Fitting an antibody to two helices and a loop on a UPF0122 protein

The surface this antibody covers is a pair of helices and the short loop between them, near the C-terminus of UPF0122 protein E7411_01700 from an Oscillospiraceae bacterium. It is largely polar, with charges of both signs. All structures and binding effects here come from computation, not measurement.

The target: MAKDLKMCVLLDIYGELLTEKQYEIMDFYYNQDYSLAEISEHLDITRQGVRDSIKRSEQTLIEFEDKLNLSEKFGSNRENFEKISKILKEMSHYNNTRIRDNKLQGWLSEMAGIIDKLEL

The starting antibody Fv: VH: EVQLVESGGGLVQPGGSLRLSCAASGFTIRSHQMHWVRQAPGKGLEWVASIWVRIDVSSYADSVKGRFTISADTSKNTAYLQMNSLRAEDTAVYYCARDLYTKKPGGYYTTEYPIAYWGQGTLVTVSS VL: DIQMTQSPSSLSASVGDRVTITCRASQSISNDLAWYQQKPGKAPKLLIYSASTLQSGVPSRFSGSRSGTDFTLTISSLQPEDFATYYCQQSYITPFTFGQGTKVEIK

This is the structural model for those sequences.
């Protein structure tokens, strides 16, 4: 059964709005990539109970996104950050081959690092 | 505690190859400029190569261009110097080094990228 | 490429002396000049960067200054542990270059 990677994003954004138990099961399933059977054994609950908790939590996360649209807003920023990252790579190459200014290269590397942190 | 440990030096014949490794600890090399600097016996310091690891941008001294390749493997936190077509004049102690850079809160940028932290070096001898 | 001309190539001085080592760049390098100390069999140690900024843990008797393309390392009162070879290095543009070194010997 394929896990929806978009659900990992919703869990990151809205996971604190879930109960502690709901979050624990969702974290095992989506972030730690446990199977339903593995979660069932680990938490000593039925596979049906695990499945029901995941389904309810997924619906809750989807309802929050439908109302708040934070995942879509972060997606737009990701596209902008990808454009900036491409420009930085082109500037780095230009500097390395034409100007060779070490400070400029360092600043471009720091900007790339900032973009790396924001793409989450 | 920044540490850099070089390895891979040794005796090699002219025309041969060696790969030097620089295992880093106490920091993540991805955020830094890494360097190789060499010193022939009884001689001064000579810069060999540098790499800005995050952006994968490297540069070389003219004396080694086309023969040496600097690289990094962030998963092993290790920098490398692949040395090909070795010559007698490449005989030296090879130092791995890191820049001074320390990330500052608030995104302030500085011109503080001097070579700051050095390993103890590994000897490469090119002799027939 | 930028040549770094360092002088003198060697000097002898007594404990307590004021020692001055100079380094000239063949073109402007802004303040992108560092000074290193190297003792026999050891790796270099950063003393000063950005021409005049003292590295953490370096004694205050070391200082650096700039006048145009001329850079100076000064040891205000030479100590026995200051016996070493000193190098300047520009990091303004690649290729980076070192001066040829100054050996400081204690009389």
């Amino acid at each position: 059964m394929a896990k929806d990677l978009k659900m990992c994003v919703l869990l990151d954004i809205y996971g604190e709005l879930l109960t502690e138990k709901q979050y624990e099961i969702m974290d095992f399933y989506y972030n730690q990539d446990y199977s339903l059977a593995e979660i069932s054994e680990h938490l000593d609950i039925t596979r049906q109970g695990v499945r029901d908790s995941i389904k309810r939590s997924e619906q809750t996360l989807i309802e929050f996104e439908d109302k708040l649209n934070l995942s879509e807003k972060f997606g737009s920023n990701r596209e902008n950050f990808e454009k900036i990252s491409k420009i930085l790579k082109e500037m780095s190459h230009y500097n390395n081959t034409r100007i060779r200014d070490n400070k400029l290269q360092g600043w471009l590397s720091e900007m790339a690092g900032i973009i790396d942190k924001l793409e989450l | 505690e920044v540490q850099l440990v070089e390895s891979g030096g040794g005796l090699v014949q002219p025309g041969g190859s060696l790969r030097l490794s620089c295992a880093a600890s106490g920091f993540t090399i991805r955020s830094h400029q890494m360097h190789w600097v060499r010193q022939a016996p009884g001689k001064g310091l000579e810069w060999v190569a540098s790499i800005w690891v995050r952006i994968d941008v490297s540069s070389y001294a003219d004396s080694v261009k086309g023969r040496f390749t600097i690289s990094a493997d962030t998963s092993k936190n290790t920098a490398y110097l692949q040395m090909n077509s070795l010559r007698a004049e490449d005989t030296a102690v090879y130092y791995c080094a890191r820049d001074l850079y320390t990330k500052k809160p608030g995104g302030y940028y500085t011109t503080e990228y001097p070579i700051a932290y050095w390993g103890q070096g590994t000897l490469v001898t090119v002799s027939s | 490429d930028i040549q770094m001309t360092q002088s003198p190539s060697s000097l002898s001085a007594s404990v307590g002396d004021r020692v001055t080592i100079t380094c000239r760049a063949s073109q402007s390098i802004s303040n992108d000049l560092a000074w290193y100390q190297q003792k026999p069999g050891k790796a270099p140690k950063l003393l000063i960067y950005s021409a005049s900024t003292l590295q953490s843990g370096v004694p205050s008797r070391f200082s650096g200054s700039r006048s145009g393309t001329d850079f100076t390392l000064t040891i205000s009162s030479l100590q026995p542990e200051d016996f070493a070879t000193y190098y300047c290095q520009q990091s303004y543009i690649t290729p980076f270059t070192f001066g040829q070194g100054t050996k400081v010997e204690i009389k």

HC and LC mark the antibody's heavy and light chains, each numbered sequentially rather than by an antibody scheme. Residues without either tag belong to the target. Each candidate is compared with the parent sequence, the best design so far.

1. Would swapping HC tyrosine 108 to lysine be a gain or a loss for binding? Result: neither is predicted. This CDR-H3 tyrosine only grazes Glu110, and lysine finds no lasting partner despite its complementary charge. There seems little to lose here.

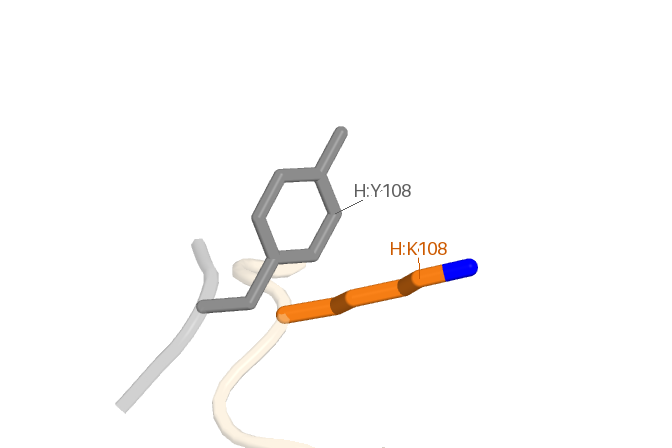
HC tyrosine 108 to lysine, with no target residue near enough to draw; close-ups show old side chains in gray, new ones in orange and target residues in blue. Throughout, dashed lines are the polar contacts of just the one model drawn; the text follows the consensus of the predictions, so the two can differ.

2. Would you expect HC arginine 54 to tryptophan, HC serine 58 to glutamine, HC tyrosine 113 to leucine and LC aspartate 32 to tyrosine to destabilise the complex? Result: yes, it is likely much less stable. In the parent, HC Arg54 and LC Asp32 form salt bridges with Asp116 and Lys103, HC Ser58 makes a backbone hydrogen bond with Asn96, and HC Tyr113 bonds to Gly106 and Glu110. The candidate cannot be placed reliably on the target, and no one swap can be blamed.

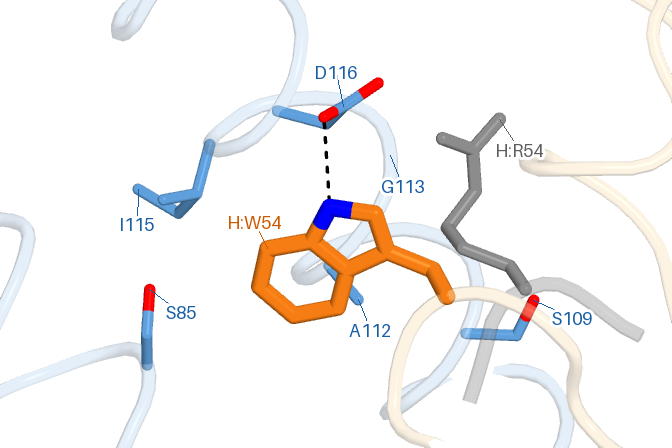
HC arginine 54 to tryptophan, near Ala112, Gly113 and Asp116.

3. Could HC arginine 54 to lysine, HC serine 59 to threonine, HC lysine 103 to glycine and HC tyrosine 113 to leucine cost the binder some grip? Result: yes, the predicted grip loosens sharply. Position 54 stays positive, and glycine removes a charge that sat near the similarly charged Lys117. Even so, no dependable binding arrangement emerges, so contacts cannot explain the loss.

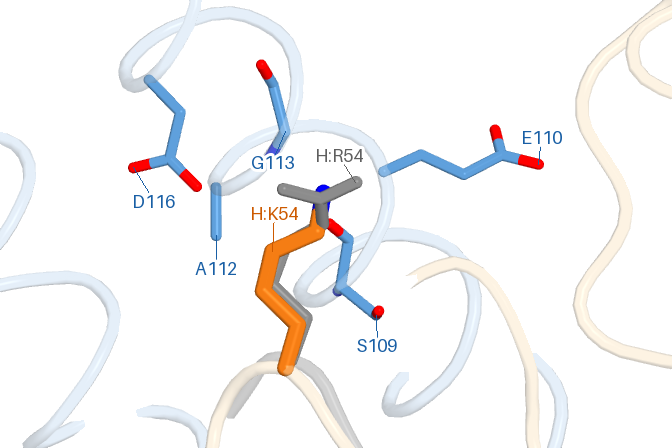
HC arginine 54 to lysine, laid onto the parent's pose near Ala112, Gly113 and Asp116.

4. How would binding shift with HC tyrosine 113 to leucine and LC tyrosine 92 to asparagine? Result: it would probably hold about level. Leucine gives up the hydrogen bonds to Glu110 and the Gly106 backbone, and the binder repositions. LC Asn92 keeps the backbone-to-backbone bond with Asn102, which needs no particular side chain. The leucine alone therefore seems unlikely to explain the previous two losses.

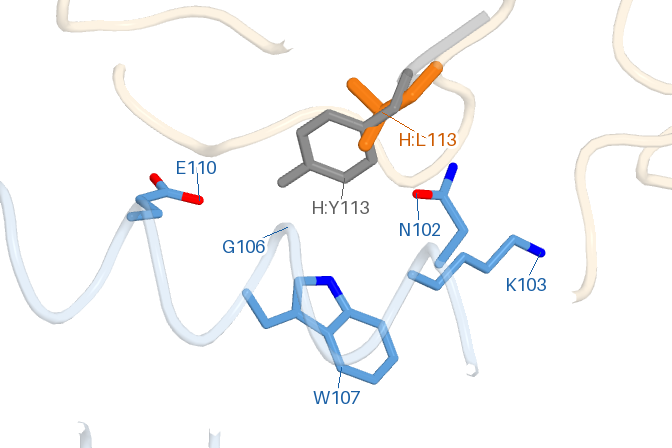
HC tyrosine 113 to leucine, beside Asn102, Gly106 and Glu110.

5. How would you characterise the outcome of HC tyrosine 113 to glutamate with LC threonine 94 to serine? Result: severely impaired binding is predicted. The parent's LC Thr94 holds Arg100 through backbone hydrogen bonds, which serine could in principle keep. Glutamate would put a negative charge near Glu110, so repulsion is a plausible cause, but the swaps come together and the modelled complex is too uncertain to tell.

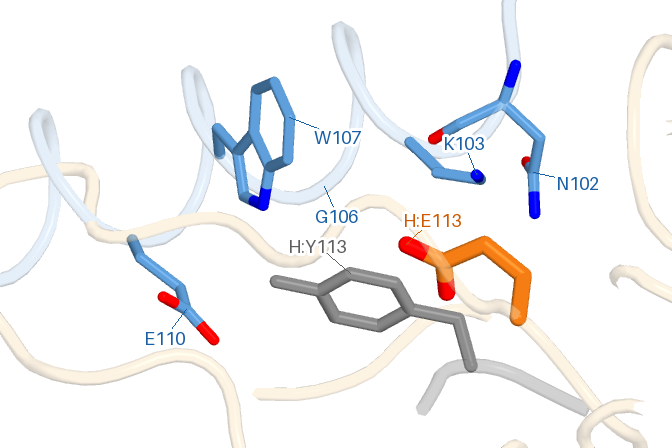
HC tyrosine 113 to glutamate, laid onto the parent's pose near Gly106 and Glu110.

6. True or false: HC arginine 54 to threonine changes binding very little. Result: true, as modelled. This CDR-H2 position keeps its packing against Ala112 but loses Gly113 and the Asp116 salt bridge. That bridge appears dispensable, perhaps because HC Arg30 also pairs with Asp116.

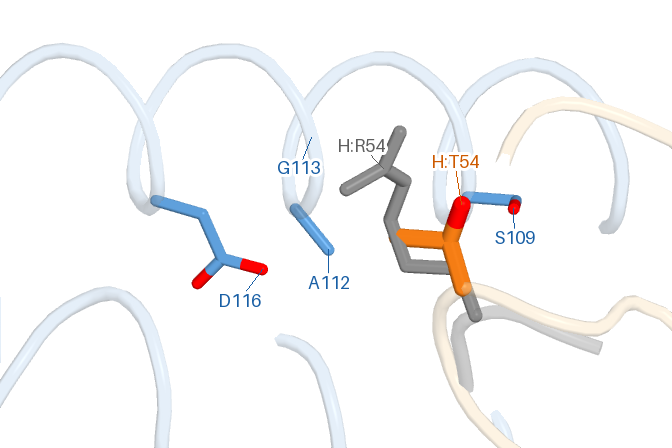
HC arginine 54 to threonine, near Ala112, Gly113 and Asp116.

7. Would HC tyrosine 108 to phenylalanine with LC serine 30 to threonine be a gain or a loss? Result: neither, by prediction. The faint touch on Glu110 disappears, and LC position 30 has no stable contact before or after. The starting design remains the parent.

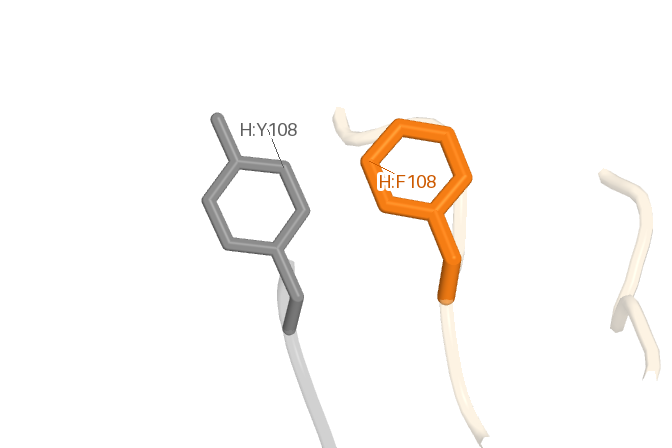
HC tyrosine 108 to phenylalanine, with the old binder laid onto the new pose and no target residue within drawing range.

8. Would you expect LC tyrosine 92 to arginine to destabilise the complex? Result: no, it is likely stabilised. Arginine keeps this CDR-L3 position's backbone bond with Asn102 and adds packing and a salt bridge with Asp101 in the target's loop. As the binder shifts, HC Trp52 bonds to Asn102 and LC Ile93 meets Asp101. These gains apparently outweigh having Lys103's positive charge nearby, and this candidate becomes the parent.

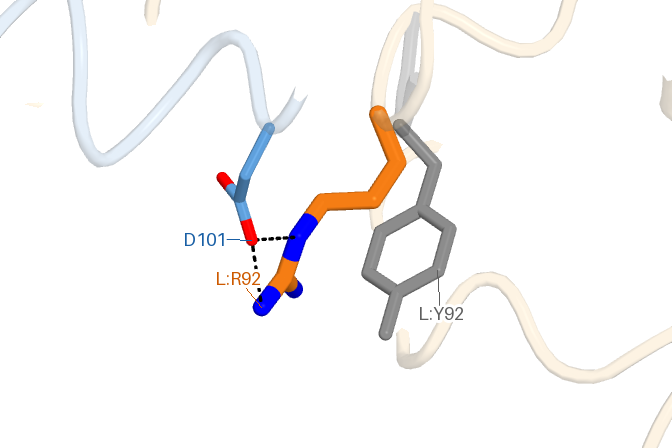
LC tyrosine 92 to arginine, beside Asp101.

9. Could HC valine 57 to serine with LC isoleucine 93 to phenylalanine cost some grip? Result: no, the modelled grip tightens. Valine merely rests against Asn96 and Gln105, whereas serine hydrogen-bonds to Gln105, a natural match for an amide. Phenylalanine keeps the packing on Asp101 but lets go of Arg100. Either swap could be responsible, and both are carried forward.

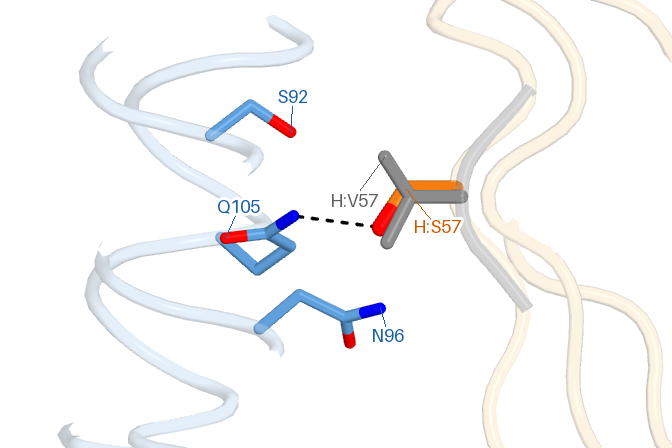
HC valine 57 to serine, near Ser92, Asn96 and Gln105.

10. How would binding shift with HC threonine 111 to serine, LC serine 30 to tyrosine, LC serine 91 to aspartate and LC threonine 94 to tryptophan? Result: it would probably strengthen. Tryptophan keeps the backbone-to-backbone bond with Arg100, spreads its ring across Asn96, Arg100, Asn102 and Gln105, and hydrogen-bonds to Asn102. HC Ser111 bonds to Glu110, and HC Ser57 now bonds to Asn96 too. LC Tyr30 and LC Asp91 make little or no contact. Arg100 loses a salt bridge with LC Asp1 and lies near the positive HC Lys65. The credit cannot be divided, and all four swaps enter the parent.

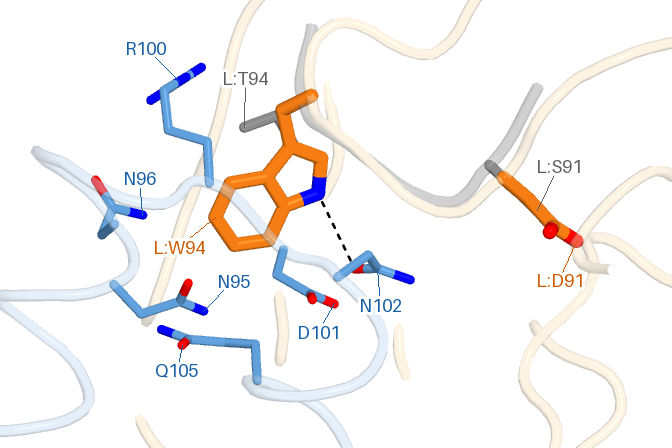
LC threonine 94 to tryptophan and LC serine 91 to aspartate, near Asn96, Arg100, Asn102 and Gln105.

11. How would you characterise HC isoleucine 55 to phenylalanine with HC serine 57 to isoleucine? Result: predicted binding is impaired. Phenylalanine reaches further, to Leu88, Lys89, Ser92, Leu108 and Ala112. But isoleucine cannot make serine's hydrogen bonds to Asn96 and Gln105, and HC Ser58 loses its bond with Asn96. The extra packing seems not to repay those polar losses.

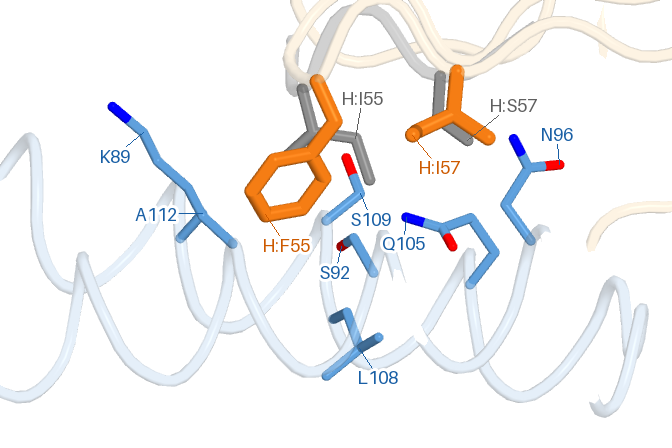
HC isoleucine 55 to phenylalanine and HC serine 57 to isoleucine, near Ser92, Asn96, Gln105 and Leu108.

12. True or false: LC aspartate 32 to leucine changes binding very little. Result: false; computed binding deteriorates. This CDR-L1 position trades its salt bridge with Lys103 for plain packing, and LC Arg92 stops packing against Asp101 and Lys103. As the only swap, it gives good evidence that Lys103 prefers an acidic partner.

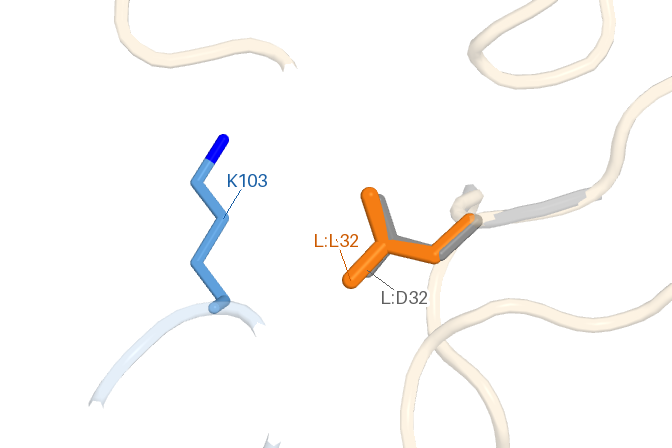
LC aspartate 32 to leucine, beside Lys103.

13. Would HC serine 57 to valine with LC tryptophan 94 to glycine be a gain or a loss? Result: a predicted loss. Glycine preserves backbone bonding with Arg100, but the ring's broad packing and its bond to Asn102 vanish. Valine touches Asn96 and Gln105 without hydrogen-bonding to them. Both changes may contribute.

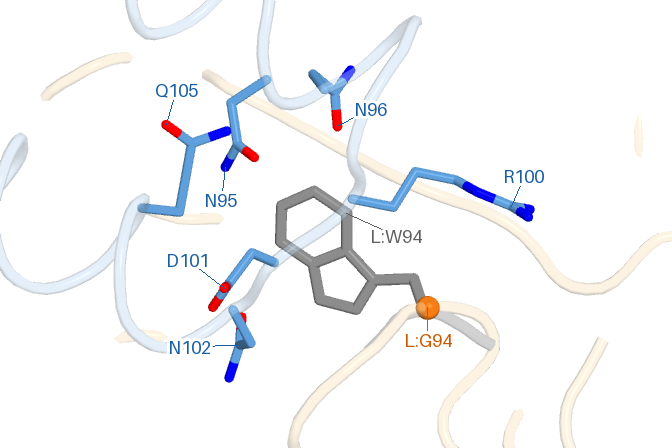
LC tryptophan 94 to glycine, near Asn96, Arg100, Asn102 and Gln105.

14. Would you expect LC aspartate 32 to tryptophan with LC phenylalanine 96 to asparagine to destabilise the complex? Result: yes, it is likely destabilised. Tryptophan leans on Lys103 without balancing its charge, echoing the leucine swap. Asparagine also abandons phenylalanine's packing on Asn102, and a new backbone bond between LC Asp91 and Asn102 apparently cannot compensate.

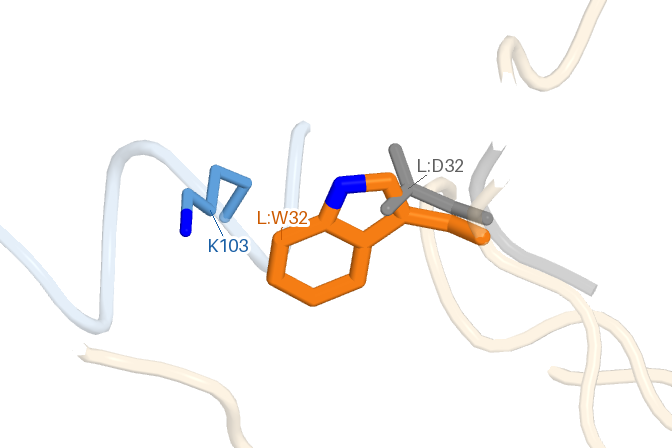
LC aspartate 32 to tryptophan, beside Lys103.

15. Could HC serine 57 to arginine with HC tyrosine 113 to histidine cost some grip? Result: yes, the grip is expected to loosen. Arginine stretches to bond with Ser92 and the Lys89 backbone, giving up the bonds to Asn96 and Gln105. Histidine only brushes Gly106 and loses the Glu110 bond, while HC Tyr101 also slips off Glu110. Since leucine at HC position 113 was tolerated in an earlier background, histidine may not be the main cause.

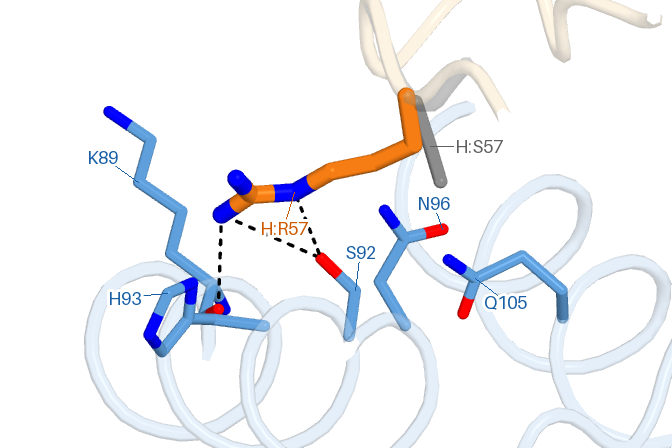
HC serine 57 to arginine, near Lys89, Ser92, Asn96 and Gln105.

16. How would binding shift with HC serine 58 to asparagine, HC serine 59 to histidine, HC serine 111 to threonine and LC phenylalanine 93 to methionine? Result: it would likely weaken greatly. Histidine gains a hydrogen bond to Asn96, but HC position 58 and LC Trp94 both lose contact with that residue. Threonine drops the Glu110 bond, and methionine leaves Asp101. Several losses may add up, though none is isolated.

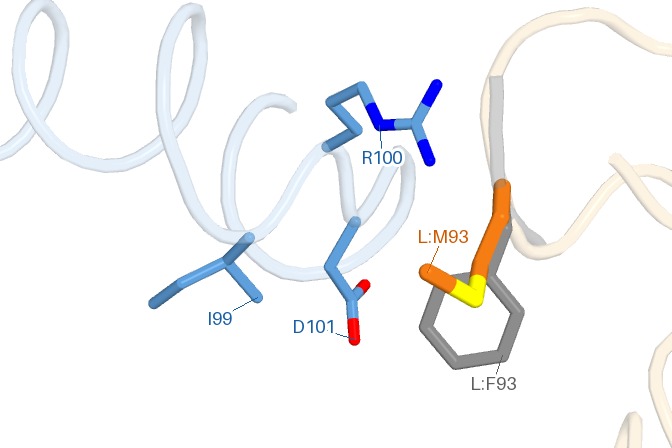
LC phenylalanine 93 to methionine, near Ile99, Arg100 and Asp101.

The best design overall is candidate 10, predicted to bind far better than the start, with a confidently modelled interface. It carries HC Ser57 and Ser111, and LC Tyr30, Asp91, Arg92, Phe93 and Trp94.

Its sequence: VH: EVQLVESGGGLVQPGGSLRLSCAASGFTIRSHQMHWVRQAPGKGLEWVASIWVRIDSSSYADSVKGRFTISADTSKNTAYLQMNSLRAEDTAVYYCARDLYTKKPGGYYTSEYPIAYWGQGTLVTVSS VL: DIQMTQSPSSLSASVGDRVTITCRASQSIYNDLAWYQQKPGKAPKLLIYSASTLQSGVPSRFSGSRSGTDFTLTISSLQPEDFATYYCQQDRFWPFTFGQGTKVEIK

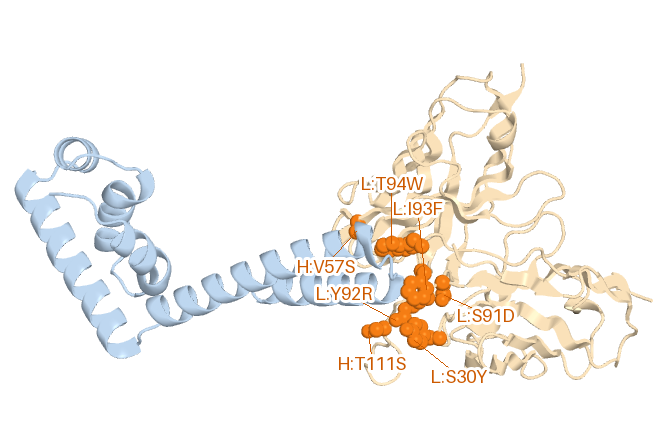
The final complex, with the target in pale blue, the binder in pale orange and side chains that differ from the start as orange spheres.

What does this target want? The predictions favor matched charges around its loop: arginine at LC 92 for Asp101 and aspartate at LC 32 for Lys103, each supported by a single swap. With less certainty, because the swaps came in groups, they favor aromatic rings at LC 93, 94 and 96 to cover Asp101, Arg100 and Asn102, and small hydroxyl side chains on the helices, with HC Ser57 bonding to Asn96 and Gln105 and HC Ser111 to Glu110.

The favored design also keeps HC Ser58 against Asn96, HC Trp52 across Asn102 to Ser109, and HC Tyr113 on Gly106 and Glu110. HC positions 108 and 54 show some latitude. The predictions argue against hydrophobic replacements for LC Asp32, greasy or long side chains at HC 57, stripping the ring from LC 94 and, tentatively, an acid at HC 113. On this polar surface, they tend to favor keeping a well-placed hydrogen bond or salt bridge over trading it for bulk.